User: The target is a bacterial DinB-like domain-containing protein: MHSDRDADRAELLERLRRFPDRVANLVEDLSVETLRKAGCGGQWGAVEILAYLRDFDAETLQRLERILTEDEPEISEFDPDLMAIERGYAREDPFEALAAFRELRQDLVHRLSQLGEEQWQRTARHPEFGRVTLAELIERLAQYDQDAYQRLRDVLL

The starting design is a 66-residue minibinder: MITARELYIIYKKLKPIIFKILSKIVEENGLDDEEARELASEALIALYRIYQEALAEVRKEEEEAQ

Predicted structure:
């Protein structure tokens, strides 16, 4: 119960660390006007996806702090569609959103890299998934990254 | 009796169905991006309102069942 899990954690963190660069590669040569165009049916354009990535990382940092300091905290729902409406994601500067996302992701990965296995196994109560470990939440973050990346490709290509 | 967790899962699964419907409406009526986003926002707010009303009833029933 040691080296294989350490290697898995390191690989997970490296994928998370590289993700903002993958996003930047999709968008860096595009105009703000292009990044603000809506998806089909009024779905998110790139600007909403970028603002979502920023705010979900901010949420993940808050969840991490609670999981490390509280005993099995109850995680509130994170509704990105309502957040996008309330905060006006469609009208943000997409490159400012991307820059903030890069900074928050860098902080998140740094903090995760300092954790021991006992901390990775700490739990929370998730409204959809029930009892989950920190490790499971971070694995889902990596999945959400891939989903967001695909949404970016779909709306831009 | 539906639980709060089950209600939340249903709420999340309804969103993609709504967007499929909205996509047809936007195309059929030639709505621009601002109009399409406004329609989507109205639909999502209505769904959330209904979800919150249902959640309040579920929580009330769970308390009474104790």
């Amino acid at each position: 119960m040691h080296s294989d899990r350490d290697a898995d954690r390191a690989e997970l963190l490296e994928r998370l660390r590289r993700f903002p660069d993958r996003v930047a590669n999709l968008v860096e040569d595009l105009s703000v006007e292009t990044l603000r165009k809506a998806g089909c049916g009024g779905q998110w354009g790139a600007v909403e996806i970028l603002a979502y990535l920023r705010d979900f990382d901010a949420e993940t940092l808050q969840r991490l702090e609670r999981i490390l300091t509280e005993d099995e905290p109850e995680i509130s729902e994170f509704d990105p569609d309502l957040m996008a409406i309330e905060r006006g994601y469609a009208r943000e500067d997409p490159f400012e959103a991307l820059a903030a996302f890069r900074e928050l992701r860098q902080d998140l990965v740094h903090r995760l890299s300092q954790l021991g296995e006992e901390q990775w196994q700490r739990t929370a109560r998730h409204p959809e998934f029930g009892r989950v470990t920190l490790a499971e939440l971070i694995e889902r973050l990596a999945q959400y990254d891939q989903d967001a990346y695909q949404r970016l490709r779909d709306v831009l290509l | 009796m539906i639980t709060a967790r089950e209600l939340y899962i249903i709420y999340k699964k309804l969103k993609p169905i709504i967007f499929k419907i909205l996509s047809k409406i936007v195309e059929e009526n030639g709505l621009d991006d601002e109009e399409a986003r406004e329609l989507a926002s109205e639909a999502l707010i209505a769904l959330y309102r209904i979800y919150q009303e249902a959640l309040a009833e579920v929580r009330k029933e769970e308390e009474e069942a104790q």

How does it sit on the target?

Model: It uses two helices. On helix 1, Arg5, Tyr8, Ile9 and Lys12 gather around the target's loop residue Glu128, while Tyr11 and Lys15 engage target Asp79. On helix 2, Asp33, Arg37 and Ala40 meet the target's glycine-rich loop, around Ala38 to Gly42. Ser41, Leu44, Ile45 and Tyr48 cover the target helix bearing Asp81, Leu82 and Ile85.

Structures and outcomes alike are computed rather than measured, with each effect drawn from a comparison of predicted interfaces.

User: Call the best design so far the parent. Is a trial of p.Asp33Asn and p.Leu44Val expected to keep, gain or lose binding?

Model: It is expected to keep it, so the parent stays. Asn33 trades aspartate's hydrogen bond to the target's Ala38 backbone for one to the Gly41 backbone. The smaller Val44 still reaches target Asp81 and Ile85, as leucine does.

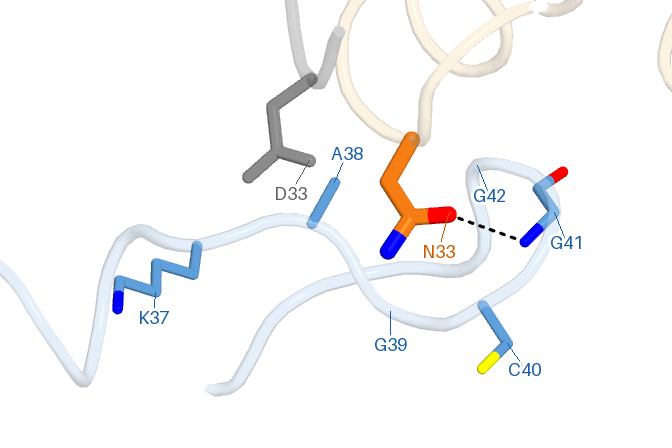
Close-up of p.Asp33Asn near target Ala38 and Gly41, with the old side chain gray, the new one orange and target residues blue. These views use one predicted model apiece and draw its polar contacts as dashes; only those that persist from model to model count as bonds in the text.

User: True or false: p.Arg5Gln, p.Phe19Leu, p.Asp33Asn and p.Ser41Ala make a weaker binder.

Model: False; predicted binding barely shifts, and none is kept. Gln5 preserves arginine's hydrogen bond to the target's Glu128 backbone, and Ala41 rests on target Ile85 as serine does. Leu19 gives up contact with target Gln43, suggesting that contact is dispensable.

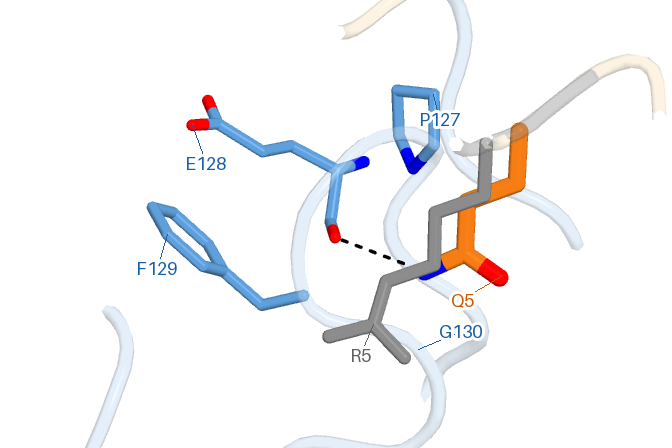
The p.Arg5Gln substitution beside target Glu128 and Phe129.

User: Would p.Tyr8Phe, p.Ile9Leu, p.Lys12Ala and p.Phe19Trp tighten or loosen the grip?

Model: Loosen it, by prediction, so the parent stands. Phe8 and Leu9 keep their predecessors' contacts, and Trp19 adds target Gly42. Ala12, however, cannot form lysine's salt bridge to target Glu128. That is a plausible cause, though the trial does not isolate it.

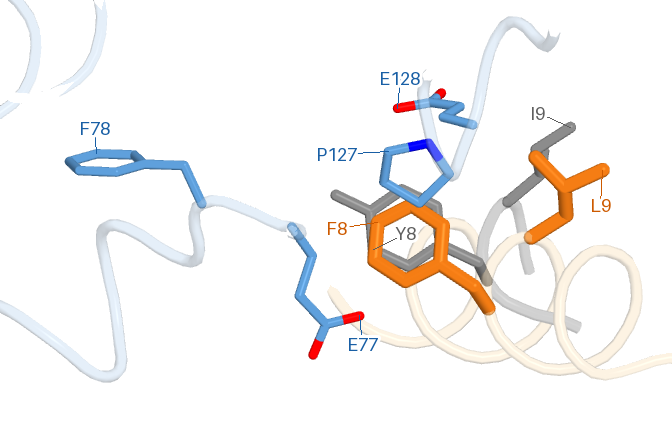
The p.Tyr8Phe and p.Ile9Leu substitutions near target Glu77, Pro127 and Glu128.

User: If p.Ser23Gly and p.Leu44Ala went in, would the complex be more or less stable?

Model: Less stable in the prediction, and both are dropped. Ala44 hardly reaches target Asp81 and Ile85, which leucine covers, and Gly23 loses serine's faint touch on target Cys40 and Gly41. Thinner packing may be responsible, and glycine also tends to destabilize helices.

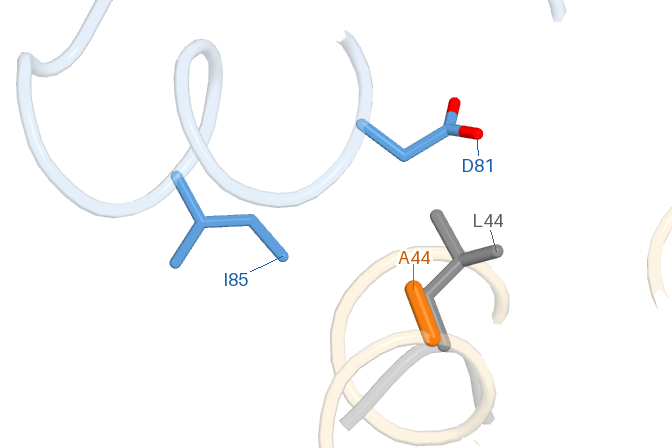
The p.Leu44Ala substitution opposite target Asp81 and Ile85.

User: If the parent acquires p.Lys15Arg and p.Ala40Gln, which way does binding move?

Model: Downward, as modelled, so neither is kept. Arg15 retains the salt bridges to target Asp79 and Asp81, and Gln40 adds a hydrogen bond to the target's Gly41 backbone. Elsewhere, binder Tyr51 loses its bond to target Glu77, so the larger side chains may shift the fit.

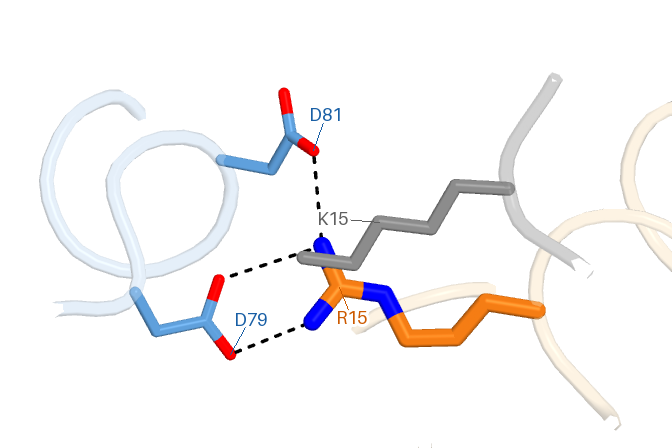
The p.Lys15Arg substitution with target Asp79 and Asp81.

User: What about p.Tyr8Leu with p.Ile9Glu? Worth it?

Model: Probably not; binding is predicted to fall, and the parent stays. The Tyr8 ring lies against target Glu77, Pro127 and Glu128, whereas leucine only grazes the proline. Glu9 loses isoleucine's contact with target Glu128, perhaps partly through repulsion between like charges.

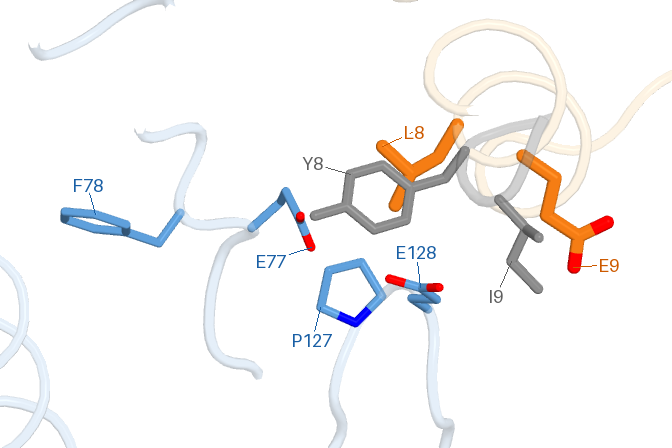
The p.Tyr8Leu and p.Ile9Glu substitutions near target Glu77, Pro127 and Glu128.

User: Should p.Phe19Lys with p.Val26Gln keep, gain or lose binding?

Model: Keep it, according to the prediction, which leaves the parent unchanged. Lys19 swaps contact with target Gln43 for a salt bridge to Asp81, and Gln26 adds a bond to the target's Gly41 backbone. Binder Asp33 meanwhile leaves target Ala38, so gains and losses may cancel.

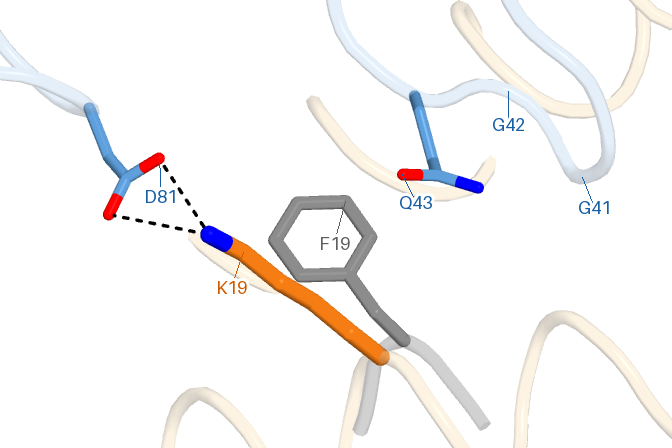
The p.Phe19Lys substitution near target Gln43 and Asp81.

User: True or false: p.Ala4Ser, p.Asp33Asn, p.Ala40Ile and p.Leu55Lys weaken binding.

Model: False; predicted binding strengthens, and all four enter the parent. Lys55 forms a salt bridge with target Glu77, where leucine has no lasting contact. Ile40 puts more bulk than alanine against target Gly42, Asn33 touches target Ala38 without aspartate's hydrogen bond, and position 4 stays off the interface. The new charge pair may help, but no substitution can be credited alone.

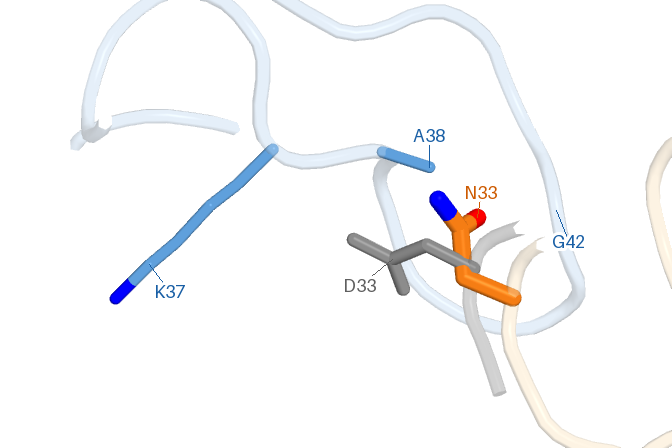
The p.Asp33Asn substitution beside target Lys37, Ala38 and Gly42.

User: Would p.Tyr11His and p.Lys12Asp tighten or loosen the hold?

Model: Loosen it greatly, in the prediction, so both are discarded. In the parent, Tyr11 hydrogen-bonds to target Asp79 and Lys12 pairs with target Glu128. The variant cannot be placed reliably, leaving its contacts unknown, but a shorter ring and a reversed charge could disrupt both links.

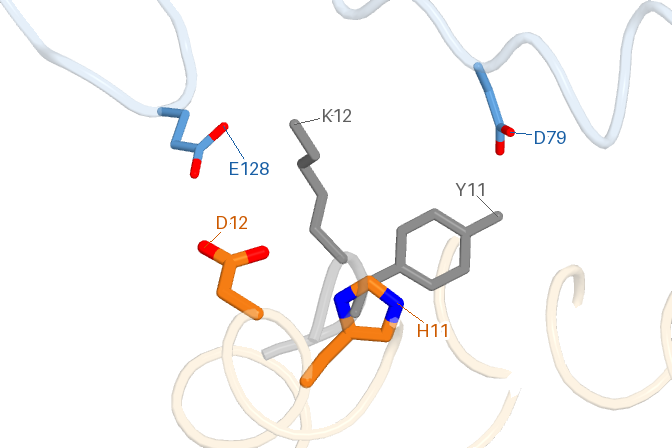
The p.Tyr11His and p.Lys12Asp variant laid onto the parent's pose, with target Asp79 and Glu128.

User: With p.Arg5Glu and p.Ile9Tyr, is the complex more or less stable?

Model: Less stable, as computed, and the parent remains. Glu5 loses arginine's bond to the target's Glu128 backbone, and Tyr9 loses isoleucine's packing on that residue. Binder Tyr8 lets go of it too, which points to a loosened hold on this loop.

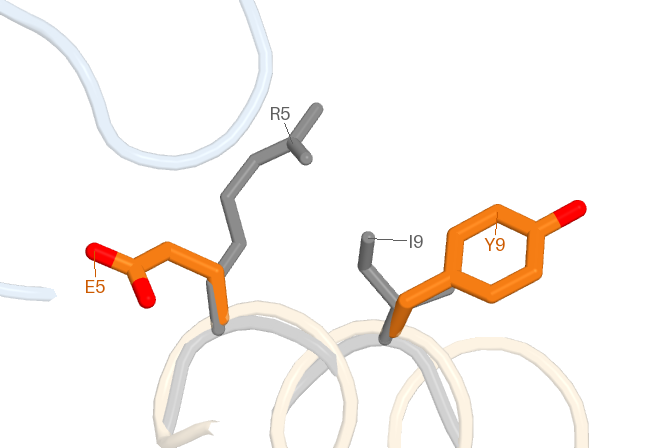
The p.Arg5Glu and p.Ile9Tyr substitutions, with the old binder laid onto the new pose and no target residue near enough to draw.

User: Suppose the parent acquires p.Arg5Met, p.Tyr8Gln, p.Arg37Gln and p.Leu44Ile. Where does binding go?

Model: Sharply downward, by prediction, so none carries forward. Met5 loses the bond to target Glu128, and Gln8 loses tyrosine's contact with target Pro127. Yet Ile44 keeps leucine's contacts, and Gln37 bonds to target Gln43 and Glu48, where this parent's arginine merely brushes target Ala90. The contacts do not explain so large a fall.

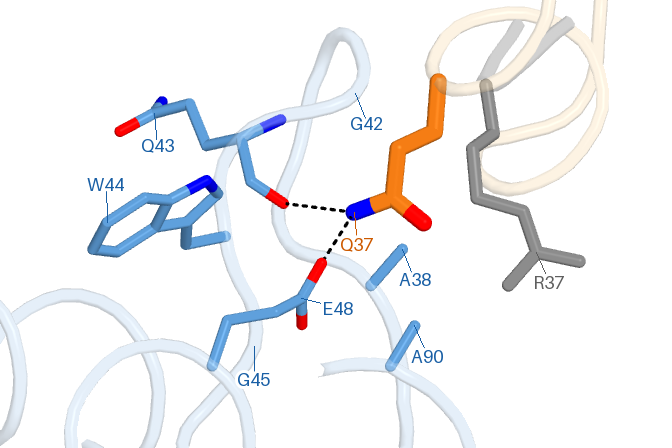
The p.Arg37Gln substitution among target Ala38, Gln43, Glu48 and Ala90.

User: Are p.Ile10Leu and p.Glu27Ile worth making?

Model: Probably, yes. A gain in binding is predicted, and both join the parent. Position 10 stays out of contact, while Ile27 settles against target Cys40 and Gly41, which glutamate does not engage. Binder Ser23 also gains a hydrogen bond to the target's Gly41 backbone. A nonpolar side chain may fit well against this loop, where glycine leaves the backbone exposed.

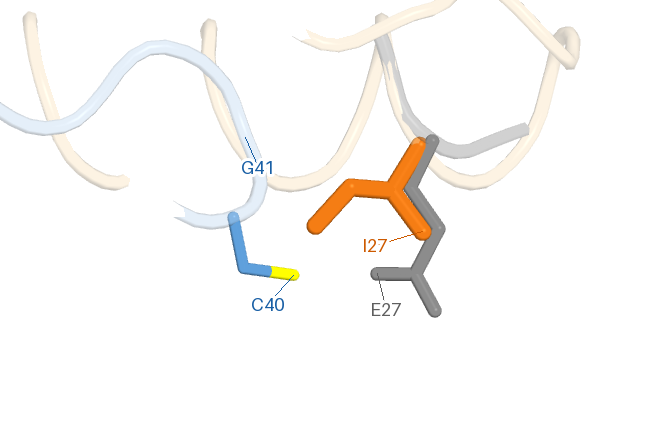
The p.Glu27Ile substitution beside target Cys40 and Gly41.

User: Is a variant with p.Arg5Thr, p.Ser23Ala, p.Ile40Thr and p.Leu44Ser expected to keep, gain or lose binding?

Model: It is expected to lose binding and is set aside. Thr5 and Ala23 forfeit hydrogen bonds to the target backbone at Glu128 and Gly41, respectively. The smaller, polar Thr40 and Ser44 only skim target Gly42 and Asp81, where their predecessors pack. Any of these losses could contribute.

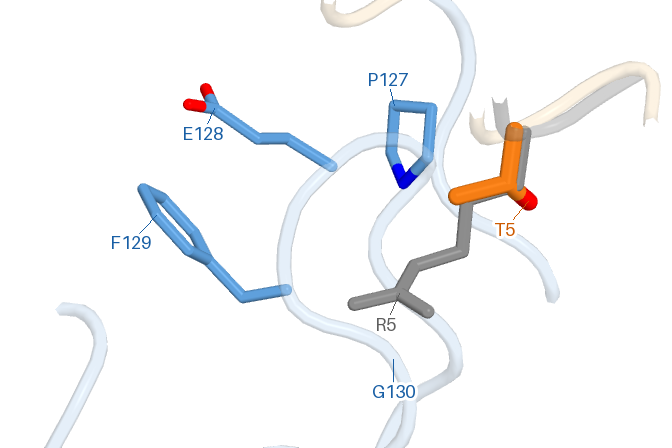
The p.Arg5Thr substitution near target Pro127 and Glu128.

User: True or false: p.Val26Ser with p.Leu44Val gives a weaker binder.

Model: False; it is predicted to bind more strongly and becomes the parent. Val44 touches target Asp81 and Ile85, whereas this parent's leucine reaches only the aspartate. Ser26 gives up valine's contact with target Gly41. Restored packing may explain the gain, but Val44 also appears in the neutral first trial, so any benefit may depend on context.

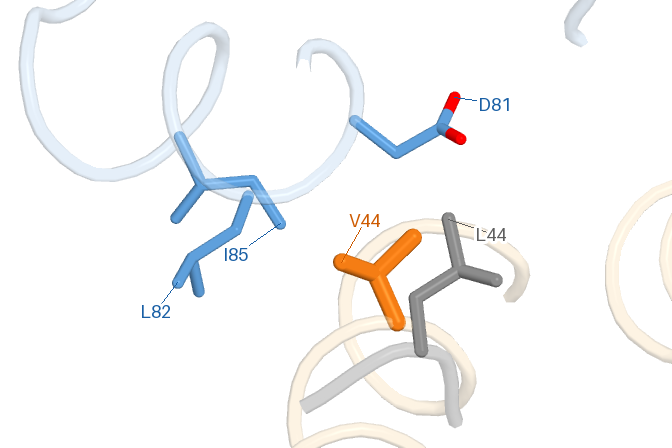
The p.Leu44Val substitution with target Asp81, Leu82 and Ile85.

User: Do p.Phe19Tyr, p.Ser23Ile, p.Asn33Ser and p.Ser41Met tighten or loosen the grip?

Model: They are predicted to loosen it, so the parent stays. Tyr19 adds a hydrogen bond to target Asp81, and Met41 keeps contact with target Ile85. However, Ile23 and Ser33 both lose bonds to the target's Gly41 backbone, and Ser33 scarcely reaches the loop that asparagine lies along. Those losses probably outweigh the new bond.

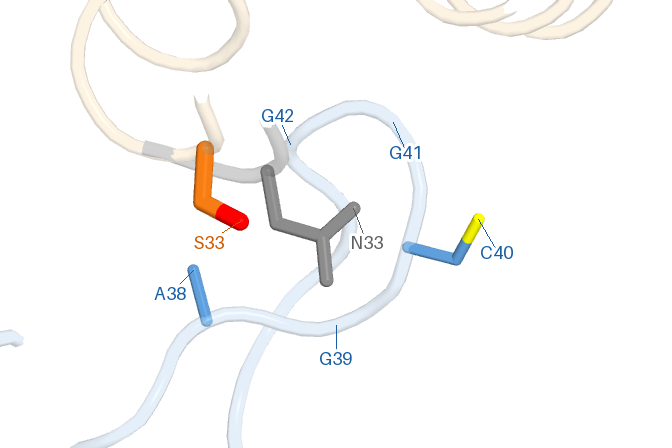
The p.Asn33Ser substitution along the target loop from Ala38 to Gly42.

User: If p.Asn33Lys, p.Ala36Leu, p.Arg37His and p.Ile40Pro went in, would the complex be more or less stable?

Model: Far less stable, as modelled, and none is kept. All four parent residues touch the target's glycine-rich loop, and Arg37 also forms a salt bridge with target Glu48. No trustworthy placement emerges for the variant. Proline may distort helix 2, while Lys33 and Leu36 may crowd the loop.

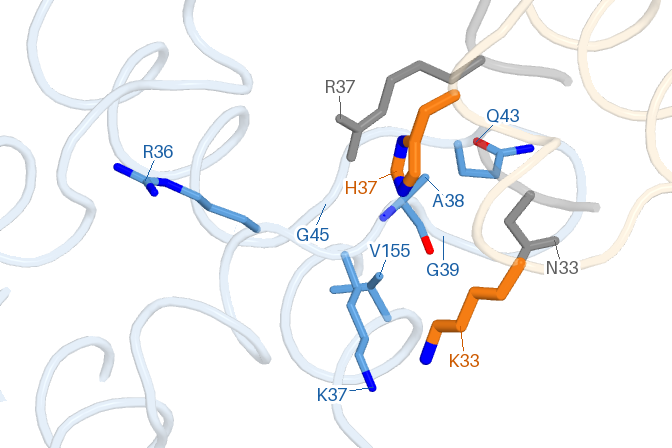
The p.Arg37His and p.Asn33Lys substitutions, with the variant laid onto the parent's pose near target Arg36, Lys37 and Ala38.

User: Which design is best overall?

Model: The best carries p.Ala4Ser, p.Ile10Leu, p.Val26Ser, p.Glu27Ile, p.Asp33Asn, p.Ala40Ile, p.Leu44Val and p.Leu55Lys. It is predicted to bind far better than the start, with a confidently modelled interface.

Its sequence is: MITSRELYILYKKLKPIIFKILSKISIENGLDNEEARELISEAVIALYRIYQEAKAEVRKEEEEAQ

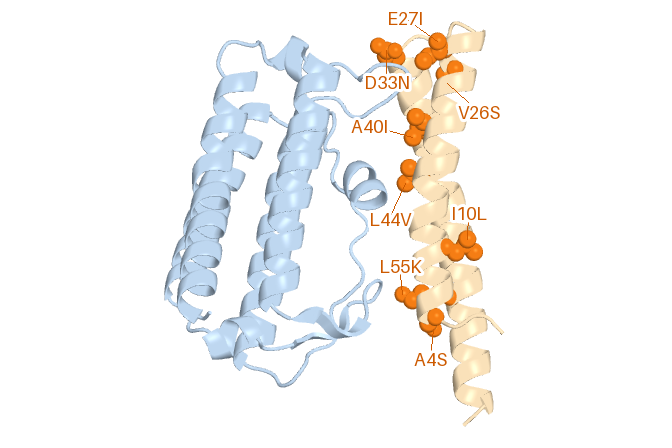
The whole final complex, with the target pale blue, the binder pale orange and side chains that differ from the start as orange spheres.

User: What does this target want from a binder?

Model: The predictions favor three features, all inferred from substitutions made in groups. The first is positive charge and hydrogen-bond donors facing the target's acidic residues: Lys12 for target Glu128, Lys15 for target Asp79 and Asp81, Tyr11 for target Asp79, and Tyr51 and Lys55 for target Glu77. Around the target's Glu128, they also favor a long donor such as arginine or glutamine at binder position 5, an aromatic ring at 8 and an aliphatic side chain at 9.

The second is a close fit to the glycine-rich loop. Binder Ser23 and Asn33 bond to its backbone, nonpolar Ile27, Ala36 and Ile40 lie against it, and Arg37 pairs with target Glu48 nearby. The third is hydrophobic cover for the target helix from Asp81 to Ile85, using valine or leucine at binder position 44 alongside Ile45 and Tyr48.

The predictions disfavor designs with acidic residues at binder positions 5, 9 or 12, alanine or serine at 44, or proline at 40. Extra polar contacts seem to offer little when established ones are lost in exchange.